# Reading a nanobody interface on a putative pterin-4-alpha-carbinolamine dehydratase

A glutamate sits among the nonpolar side chains of a helical surface, where it hydrogen-bonds to the backbone of a nanobody loop. That surface belongs to the target, a putative pterin-4-alpha-carbinolamine dehydratase from Actinomycetes, and the binder is a 126-residue nanobody (VHH). All structures and binding outcomes here are computed, and none has been measured.

Target sequence: MAERITPEEFTQSDGVGDWTAEATSAHAVFATGSFAAGVELVNEIGILADDANHHPDVLLTYPTVTVTLSTHEVDGLSERDVDMARRISKAAKVLGITAGG

Starting nanobody: QVQLVESGGGLVQAGGSLRLSCAASGLTLSNANVAWFRRAPGKEREFVAAIGWFNGKTYYADSVKGRFTISRDHAKNTVSLQMNSLRPEDTAVYYCAANSRGLAAFVDENSPSVYWGQGTRVTVSA

Computed backbone of the complex, before any changes:
């Protein structure tokens, strides 16, 4: 059962430094540098999302992948967004992809 | 039942080299993503290197790029980590891990889809 957290609570969580929290969502921009590298990251995000049954919005462009997290059932952010943000950032690091677009 | 067994660890002086090997039974490593992680005393497990199953693409942590090389031997069903120019900060227990899903599966060390070896100790003396 998800409980809503504030953007400040999200930002103060360990491991989410790649992410910018807003009123009801948090996003990260990954500097993938090519469309092929972006596709690779999107495929890995898909694995994480299905495992957690928590699916972000993902925008793939030539130089970046932008990932947006929110928890629909609370109309905002929850610990599920924090956990998914950590996992996505770790996966990007394994792929050698840095945040910052 | 899958087993991964690491070997090749030991004591080496700074600037030296070691070659770690990961052998598998119950799993064909050419059909798996394989990664090396390490855990230094008092630290969390950290990613070192990986090799993907599909095209053999390799991935390295920034701290080891240019010094470590991961490779696969299909005939022996092994994956190796050649470690050159070793530094004292490379001292750790090194673990082999494998999965058939994707590199992201390694992110959760408790994931049931990831097989882990028992580890081999590498000590780099000054």
């Amino acid at each position: 059962m998800a409980e809503r957290i504030t953007p400040e609570e999200f930002t103060q969580s360990d491991g989410v430094g790649d992410w910018t929290a807003e009123a009801t969502s948090a996003h990260a921009v990954f500097a993938t540098g090519s469309f092929a590298a972006g596709v690779e990251l999107v495929n890995e995000i898909g694995i994480l999302a299905d495992d957690a049954n928590h699916h972000p919005d993902v925008l793939l462009t030539y130089p970046t992948v932008t990932v947006t997290l929110s928890t629909h059932e609370v109309d905002g952010l929850s610990e599920r967004d924090v956990d998914m943000a950590r996992r996505i950032s770790k996966a990007a690091k394994v792929l050698g992809i840095t945040a910052g677009g | 039942q899958v087993q991964l067994v690491e070997s090749g660890g030991g004591l080496v002086q700074a600037g030296g080299s070691l070659r770690l090997s990961c052998a598998a039974s119950g799993l064909t490593l050419s059909n798996a993503n394989v990664a090396w992680f390490r855990r230094a005393p008092g630290k969390e497990r950290e990613f070192v290197a990986a090799i993907g199953w599909f095209n053999g693409k390799t991935y390295y942590a920034d701290s080891v790029k240019g010094r470590f090389t991961i490779s696969r031997d299909h005939a022996k069903n092994t994956v190796s980590l050649q470690m050159n120019s070793l530094r004292p900060e490379d001292t750790a227990v090194y673990y082999c891990a494998a999965n058939s899903r994707g590199l992201a599966a390694f992110v959760d060390e408790n994931s049931p889809s990831v097989y882990w070896g028992q580890g081999t100790r590498v000590t780099v003396s000054a």

Numbering runs sequentially along each chain and follows no antibody scheme. The glutamate is target E44, and the loop is the binder's CDR3. Each mutant is made from, and compared with, the working design, meaning the best one so far.

## L103F

Binder L103, in CDR3, rests against target V94 and hydrogen-bonds through its backbone to target E44. Does L103F sacrifice binding strength?

Yes, predicted strength drops, and leucine stays. The mutant cannot be placed reliably on the target, but a rigid aromatic ring may fit this space less well than leucine.

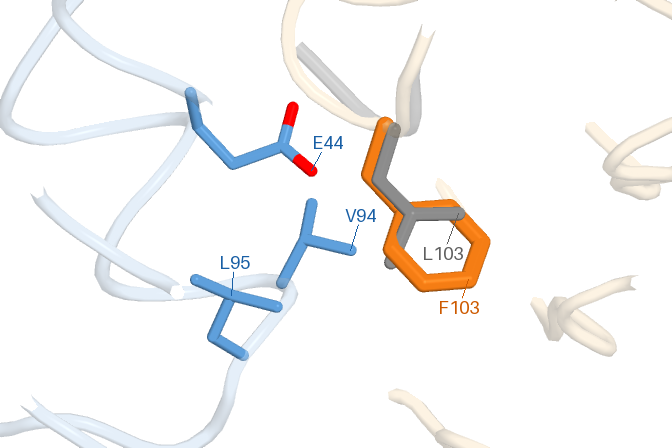
L103F is shown with the old side chain in gray, the new one in orange, and target E44, V94 and L95 in blue. Here and below, any dashes link polar atoms that lie close in one sampled model; some don't hold up in repeat predictions, and the text doesn't count them.

## G102E

Binder G102, in CDR3, only grazes target E44 and I47. What, is the predicted consequence of G102E?

Decline, and a steep one. No dependable pose emerges. Glutamate probably brings both bulk and negative charge too close to E44.

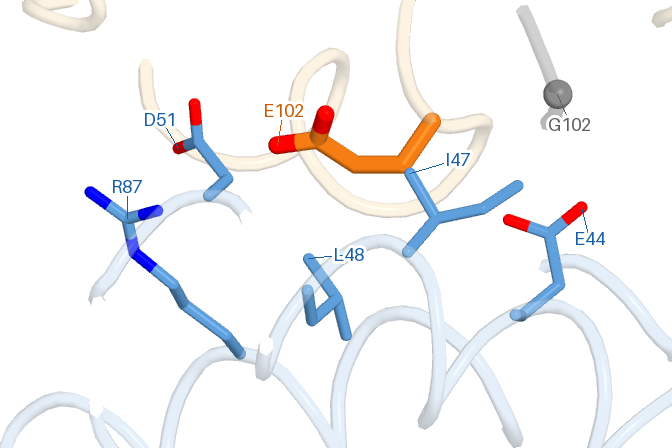
G102E is shown with target E44, I47, L48, D51 and R87.

## R101G

Binder R101, in CDR3, forms a salt bridge with target D51. Is R101G worth pursuing?

No, it is predicted to bind worse. Its placement is uncertain, but glycine has no charge to pair with D51 and may also loosen the loop.

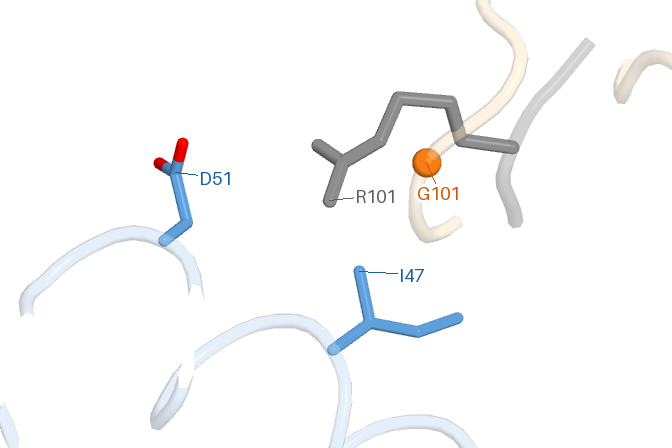
R101G appears beside target I47 and D51.

## A105V

Binder A105, in CDR3, makes no consistent contact with the target. Does A105V help or hurt?

It helps predicted binding and enters the working design. Valine brushes target I47 and D51, while binder V107 loses its contact with target A91. A little extra nonpolar surface near I47 may be useful, though such light contacts hardly settle the cause.

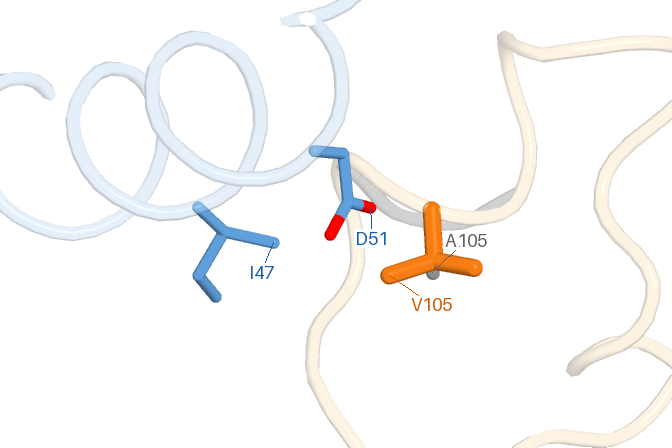
A105V is drawn with target I47 and D51.

## A104R

Binder A104, in CDR3, nestles against target E44 and L48, and its backbone hydrogen-bonds to E44. Would A104R hurt how the nanobody sticks?

Yes, it is predicted to hurt badly, and alanine stays. The mutant has no convincing bound arrangement. Although acidic target residues lie nearby, a space that suits a methyl group probably cannot hold arginine.

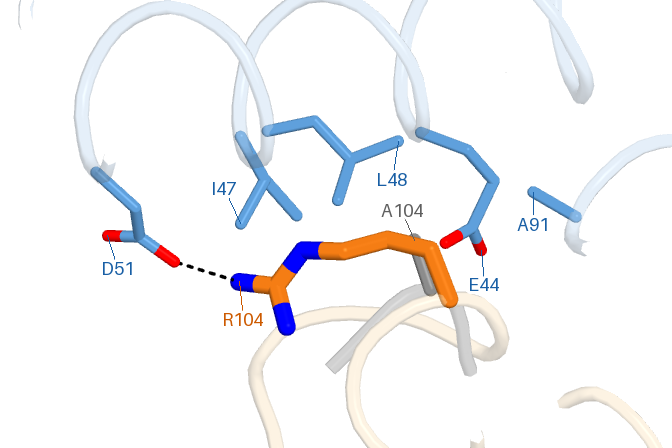
A104R appears among target E44, I47, L48, D51 and A91.

## A104I

A104I puts a branched nonpolar side chain in place of the same alanine, which lies against target E44 and L48. Does it damage binding?

It does, and modelled binding suffers greatly. The pose is again unreliable. Since charged and nonpolar replacements both fare poorly, size is the likely problem: extra bulk could push the backbone away from E44.

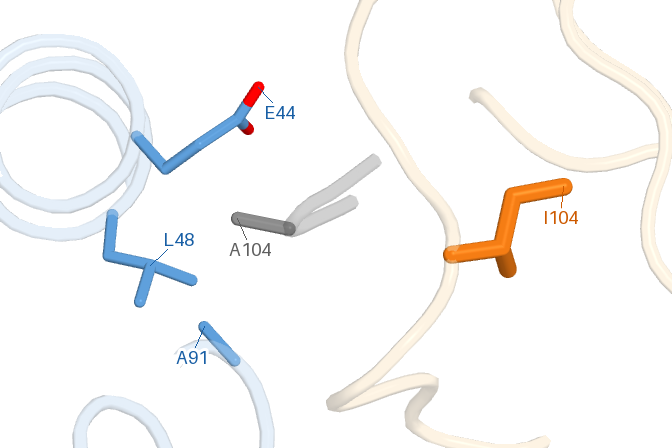
A104I is laid onto the earlier design's pose, with target E44, L48 and A91.

## Y59I

Binder Y59, in CDR2, lies against target E40 and L95 and hydrogen-bonds to E40. Does Y59I cost binding strength?

Yes, a great deal is lost in the prediction, so tyrosine stays. The new contacts cannot be trusted, but isoleucine lacks both the flat ring and the hydroxyl, and either could matter.

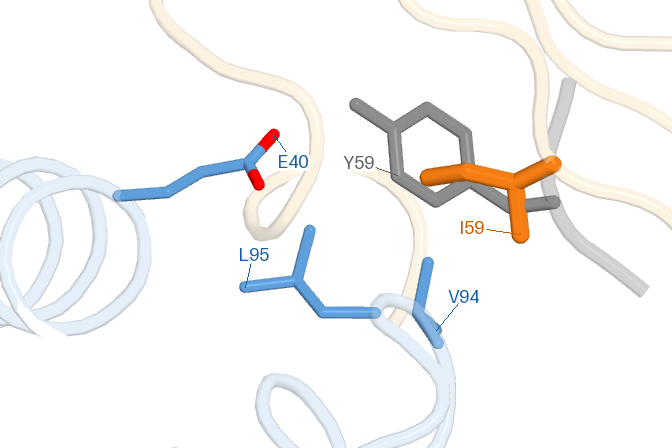
Y59I is shown with target E40, V94 and L95.

## Y59F

Y59F keeps the ring that meets target E40 and L95 and removes the hydroxyl. Which word describes the expected effect on binding?

Decline, again a large one. No clear pose is found. Because only the hydroxyl is missing, its hydrogen bond to E40 is probably what both replacements fail to supply.

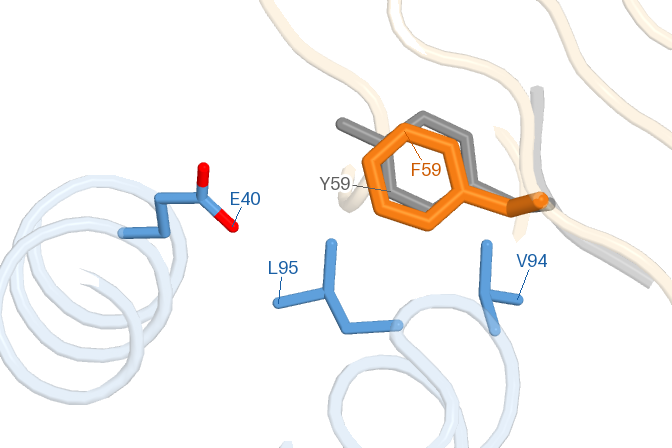
Y59F is drawn beside target E40, V94 and L95.

## V105Q

Binder V105 lightly touches target I47 and D51. Is V105Q worth taking further?

No, it is expected to bind far worse, and valine stays. The mutant's position on the target is unresolved. With valine ahead of both alanine and glutamine, this spot seems to suit modest nonpolar bulk better than a longer polar chain.

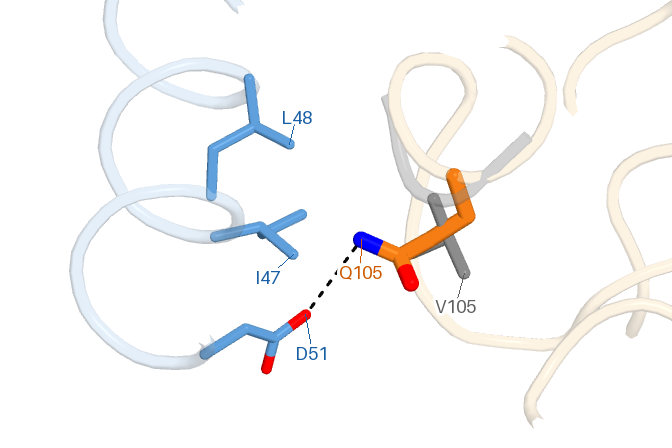
V105Q appears with target I47, L48 and D51.

## V107N

Binder V107, in CDR3, leans on target R87 and K90. Does V107N help or hurt?

It hurts predicted binding severely and is set aside. No reliable complex emerges. Arginine and lysine have hydrocarbon stems beneath their charged tips, and valine plausibly suits those stems better than a polar amide does.

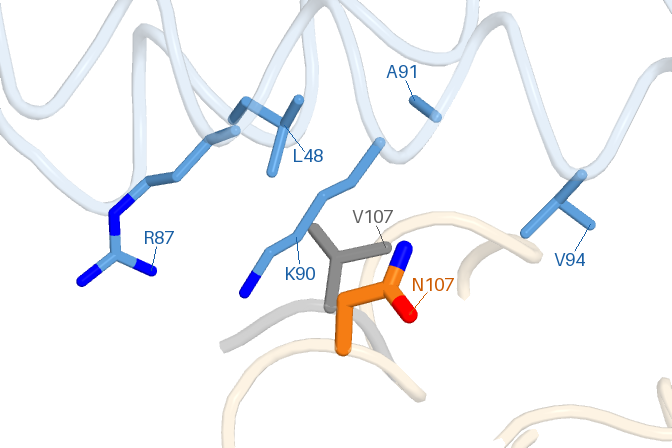
V107N is shown among target L48, R87, K90, A91 and V94.

## R101K

R101K exchanges the arginine paired with target D51 for another positive residue. Would it weaken the nanobody's hold?

Yes, it is predicted to, and arginine stays. Lysine still forms the salt bridge with D51, so the contacts do not explain the loss. Arginine's broad guanidinium group may engage the carboxylate with better geometry.

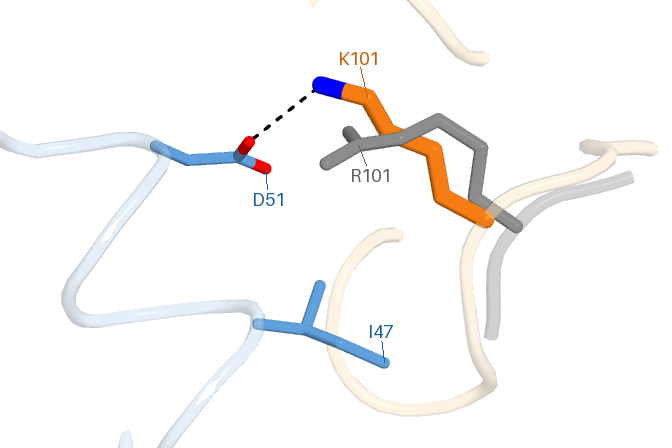
R101K is drawn with target I47 and D51.

## F54E

Binder F54, in CDR2, has no lasting contact with the target. Does F54E damage binding?

It doesn't. Computed binding improves, and F54E joins A105V in the working design. Glutamate makes no lasting contact either, so the interface offers no direct explanation for the gain.

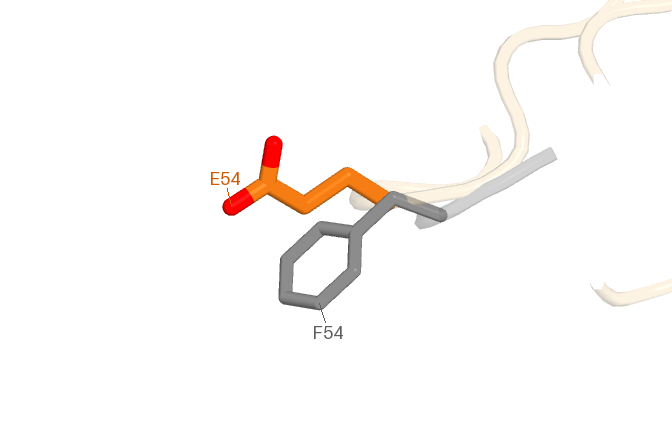
F54E is shown with no target residue close enough to draw.

## L103K

In the current working design, binder L103 keeps its backbone hydrogen bond to target E44 but has no steady contact with target V94. Does L103K sacrifice binding strength?

Yes, predicted strength falls sharply, and leucine stays. The mutant lacks a trustworthy pose. A backbone bond does not make the side chain interchangeable, and lysine may bring charge into the nonpolar area around target V94 and L95.

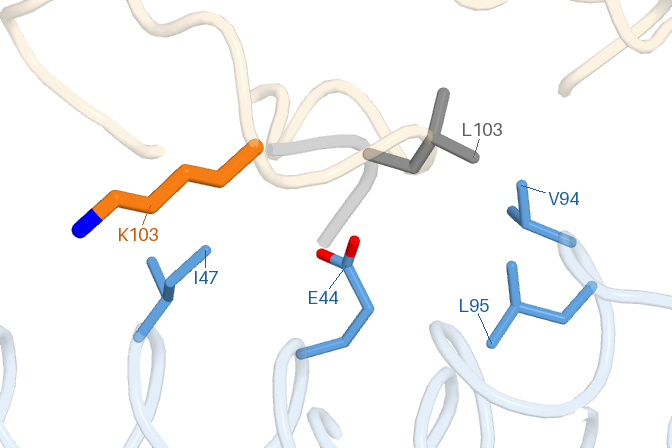
L103K is laid onto the earlier design's pose, with target E44, I47, V94 and L95.

## L103R

L103R replaces that same leucine, whose backbone bonds to target E44, with arginine. What verdict sums up the prediction?

Decline, by a wide margin. Its placement is also doubtful. As with lysine, a long charged side chain probably suits these surroundings poorly, despite the acidic target residues nearby.

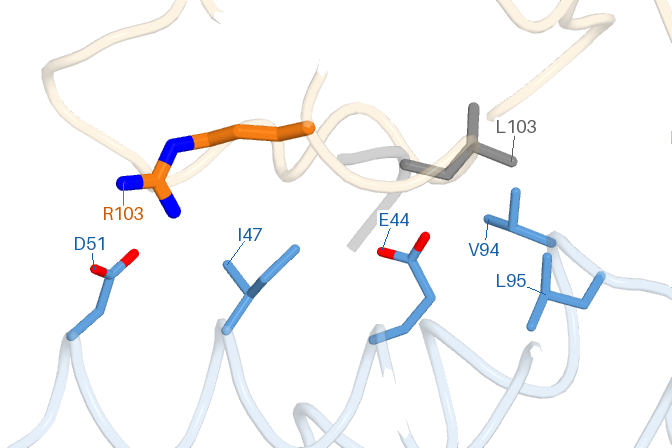
L103R is overlaid on the earlier design's pose, with target E44, I47, D51, V94 and L95.

## L103H

L103H places a polar ring on this stretch of backbone beside target E44. Is the mutant worth pursuing?

No, its modelled binding is far worse, and no dependable pose results. Phenylalanine, lysine, arginine and histidine all trail leucine, which suggests that both aliphatic shape and nonpolar character count here.

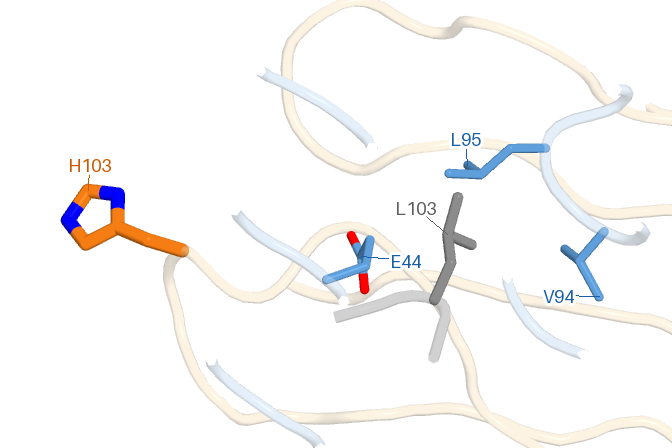
L103H is overlaid on the earlier design's pose, with target E44, V94 and L95.

## G52R

Binder G52, in CDR2, makes no regular contact with the target. Does G52R help or hurt?

It helps, according to the prediction, and the working design takes it on. Arginine forms salt bridges with both target E40 and E44, and binder L103 regains its contact with target V94. The gain likely comes from a long positive side chain reaching two carboxylates while their existing binder partners stay in place.

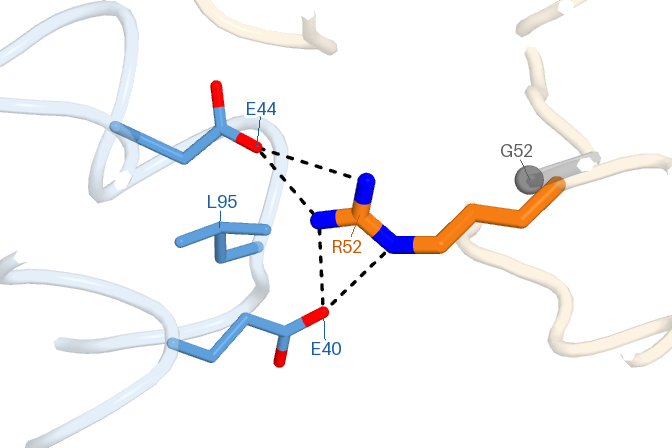
G52R appears with target E40, E44 and L95.

## G102D

G102D adds a short acidic side chain where the binder's glycine just skims target E44 and I47. Would it hurt how the nanobody sticks?

Yes, it is predicted to hurt greatly, and glycine stays. Aspartate presses against E44, bringing two negative charges close together. Repulsion and crowding could each account for this result and that of G102E, and two acidic replacements cannot separate those causes.

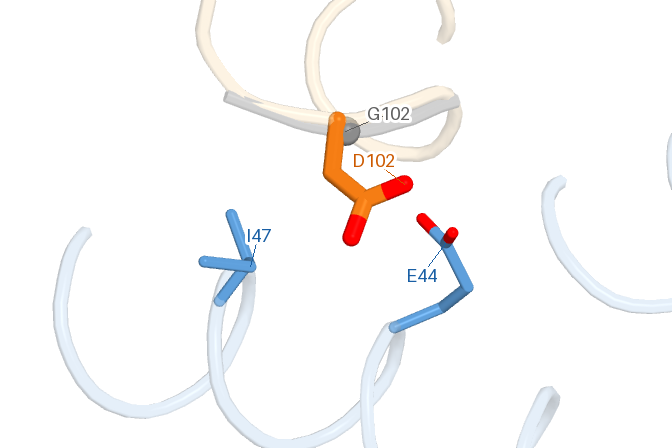
G102D is shown beside target E44 and I47.

## G52R+F54E+A105V

The best design of the series carries G52R+F54E+A105V. It is predicted to bind far better than the starting nanobody, and its interface is modelled with confidence.

Its sequence: QVQLVESGGGLVQAGGSLRLSCAASGLTLSNANVAWFRRAPGKEREFVAAIRWENGKTYYADSVKGRFTISRDHAKNTVSLQMNSLRPEDTAVYYCAANSRGLAVFVDENSPSVYWGQGTRVTVSA

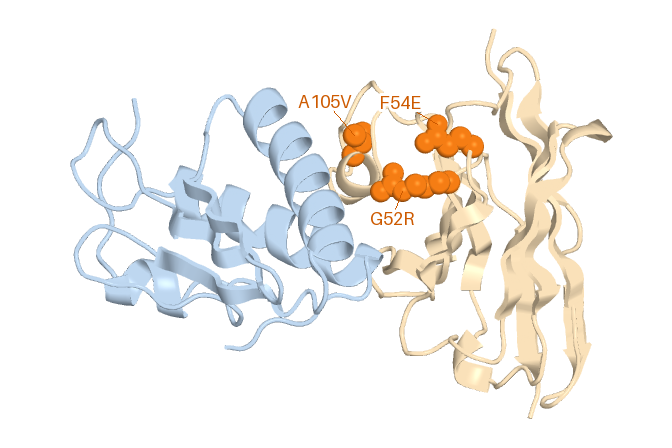
The whole G52R+F54E+A105V complex is shown with the target in pale blue, the binder in pale orange, and the side chains that differ from the start as orange spheres.

## What does this target want from a binder?

The predictions favor well-placed partners for the target's acidic residues. Binder R52 bridges target E40 and E44, while binder K57 and the hydroxyl of Y59 also engage E40. Opposite target D51, binder position 101 does better with arginine than with lysine or glycine. The charges are reversed at target R87, which pairs with binder D108.

In the middle of the binder's CDR3, the predictions favor small or aliphatic residues: glycine at 102, leucine at 103, alanine at 104, and valine at 105 and 107. The backbone at 103 and 104 holds target E44, and L103 joins the binder's framework residue F47 against target V94. Binder F47, K57 and D108 are never varied, so their roles rest on modelled contacts alone. Glutamate is preferred to phenylalanine at binder position 54 for reasons that remain unclear.

The binder changes to avoid, by these predictions, are acids at 102, rings or positive charges at 103, bulk at 104, polar amides at 105 or 107, and loss of the hydroxyl at 59. Even on this acid-rich site, added positive charge is favored only where it seems to have room to reach a carboxylate.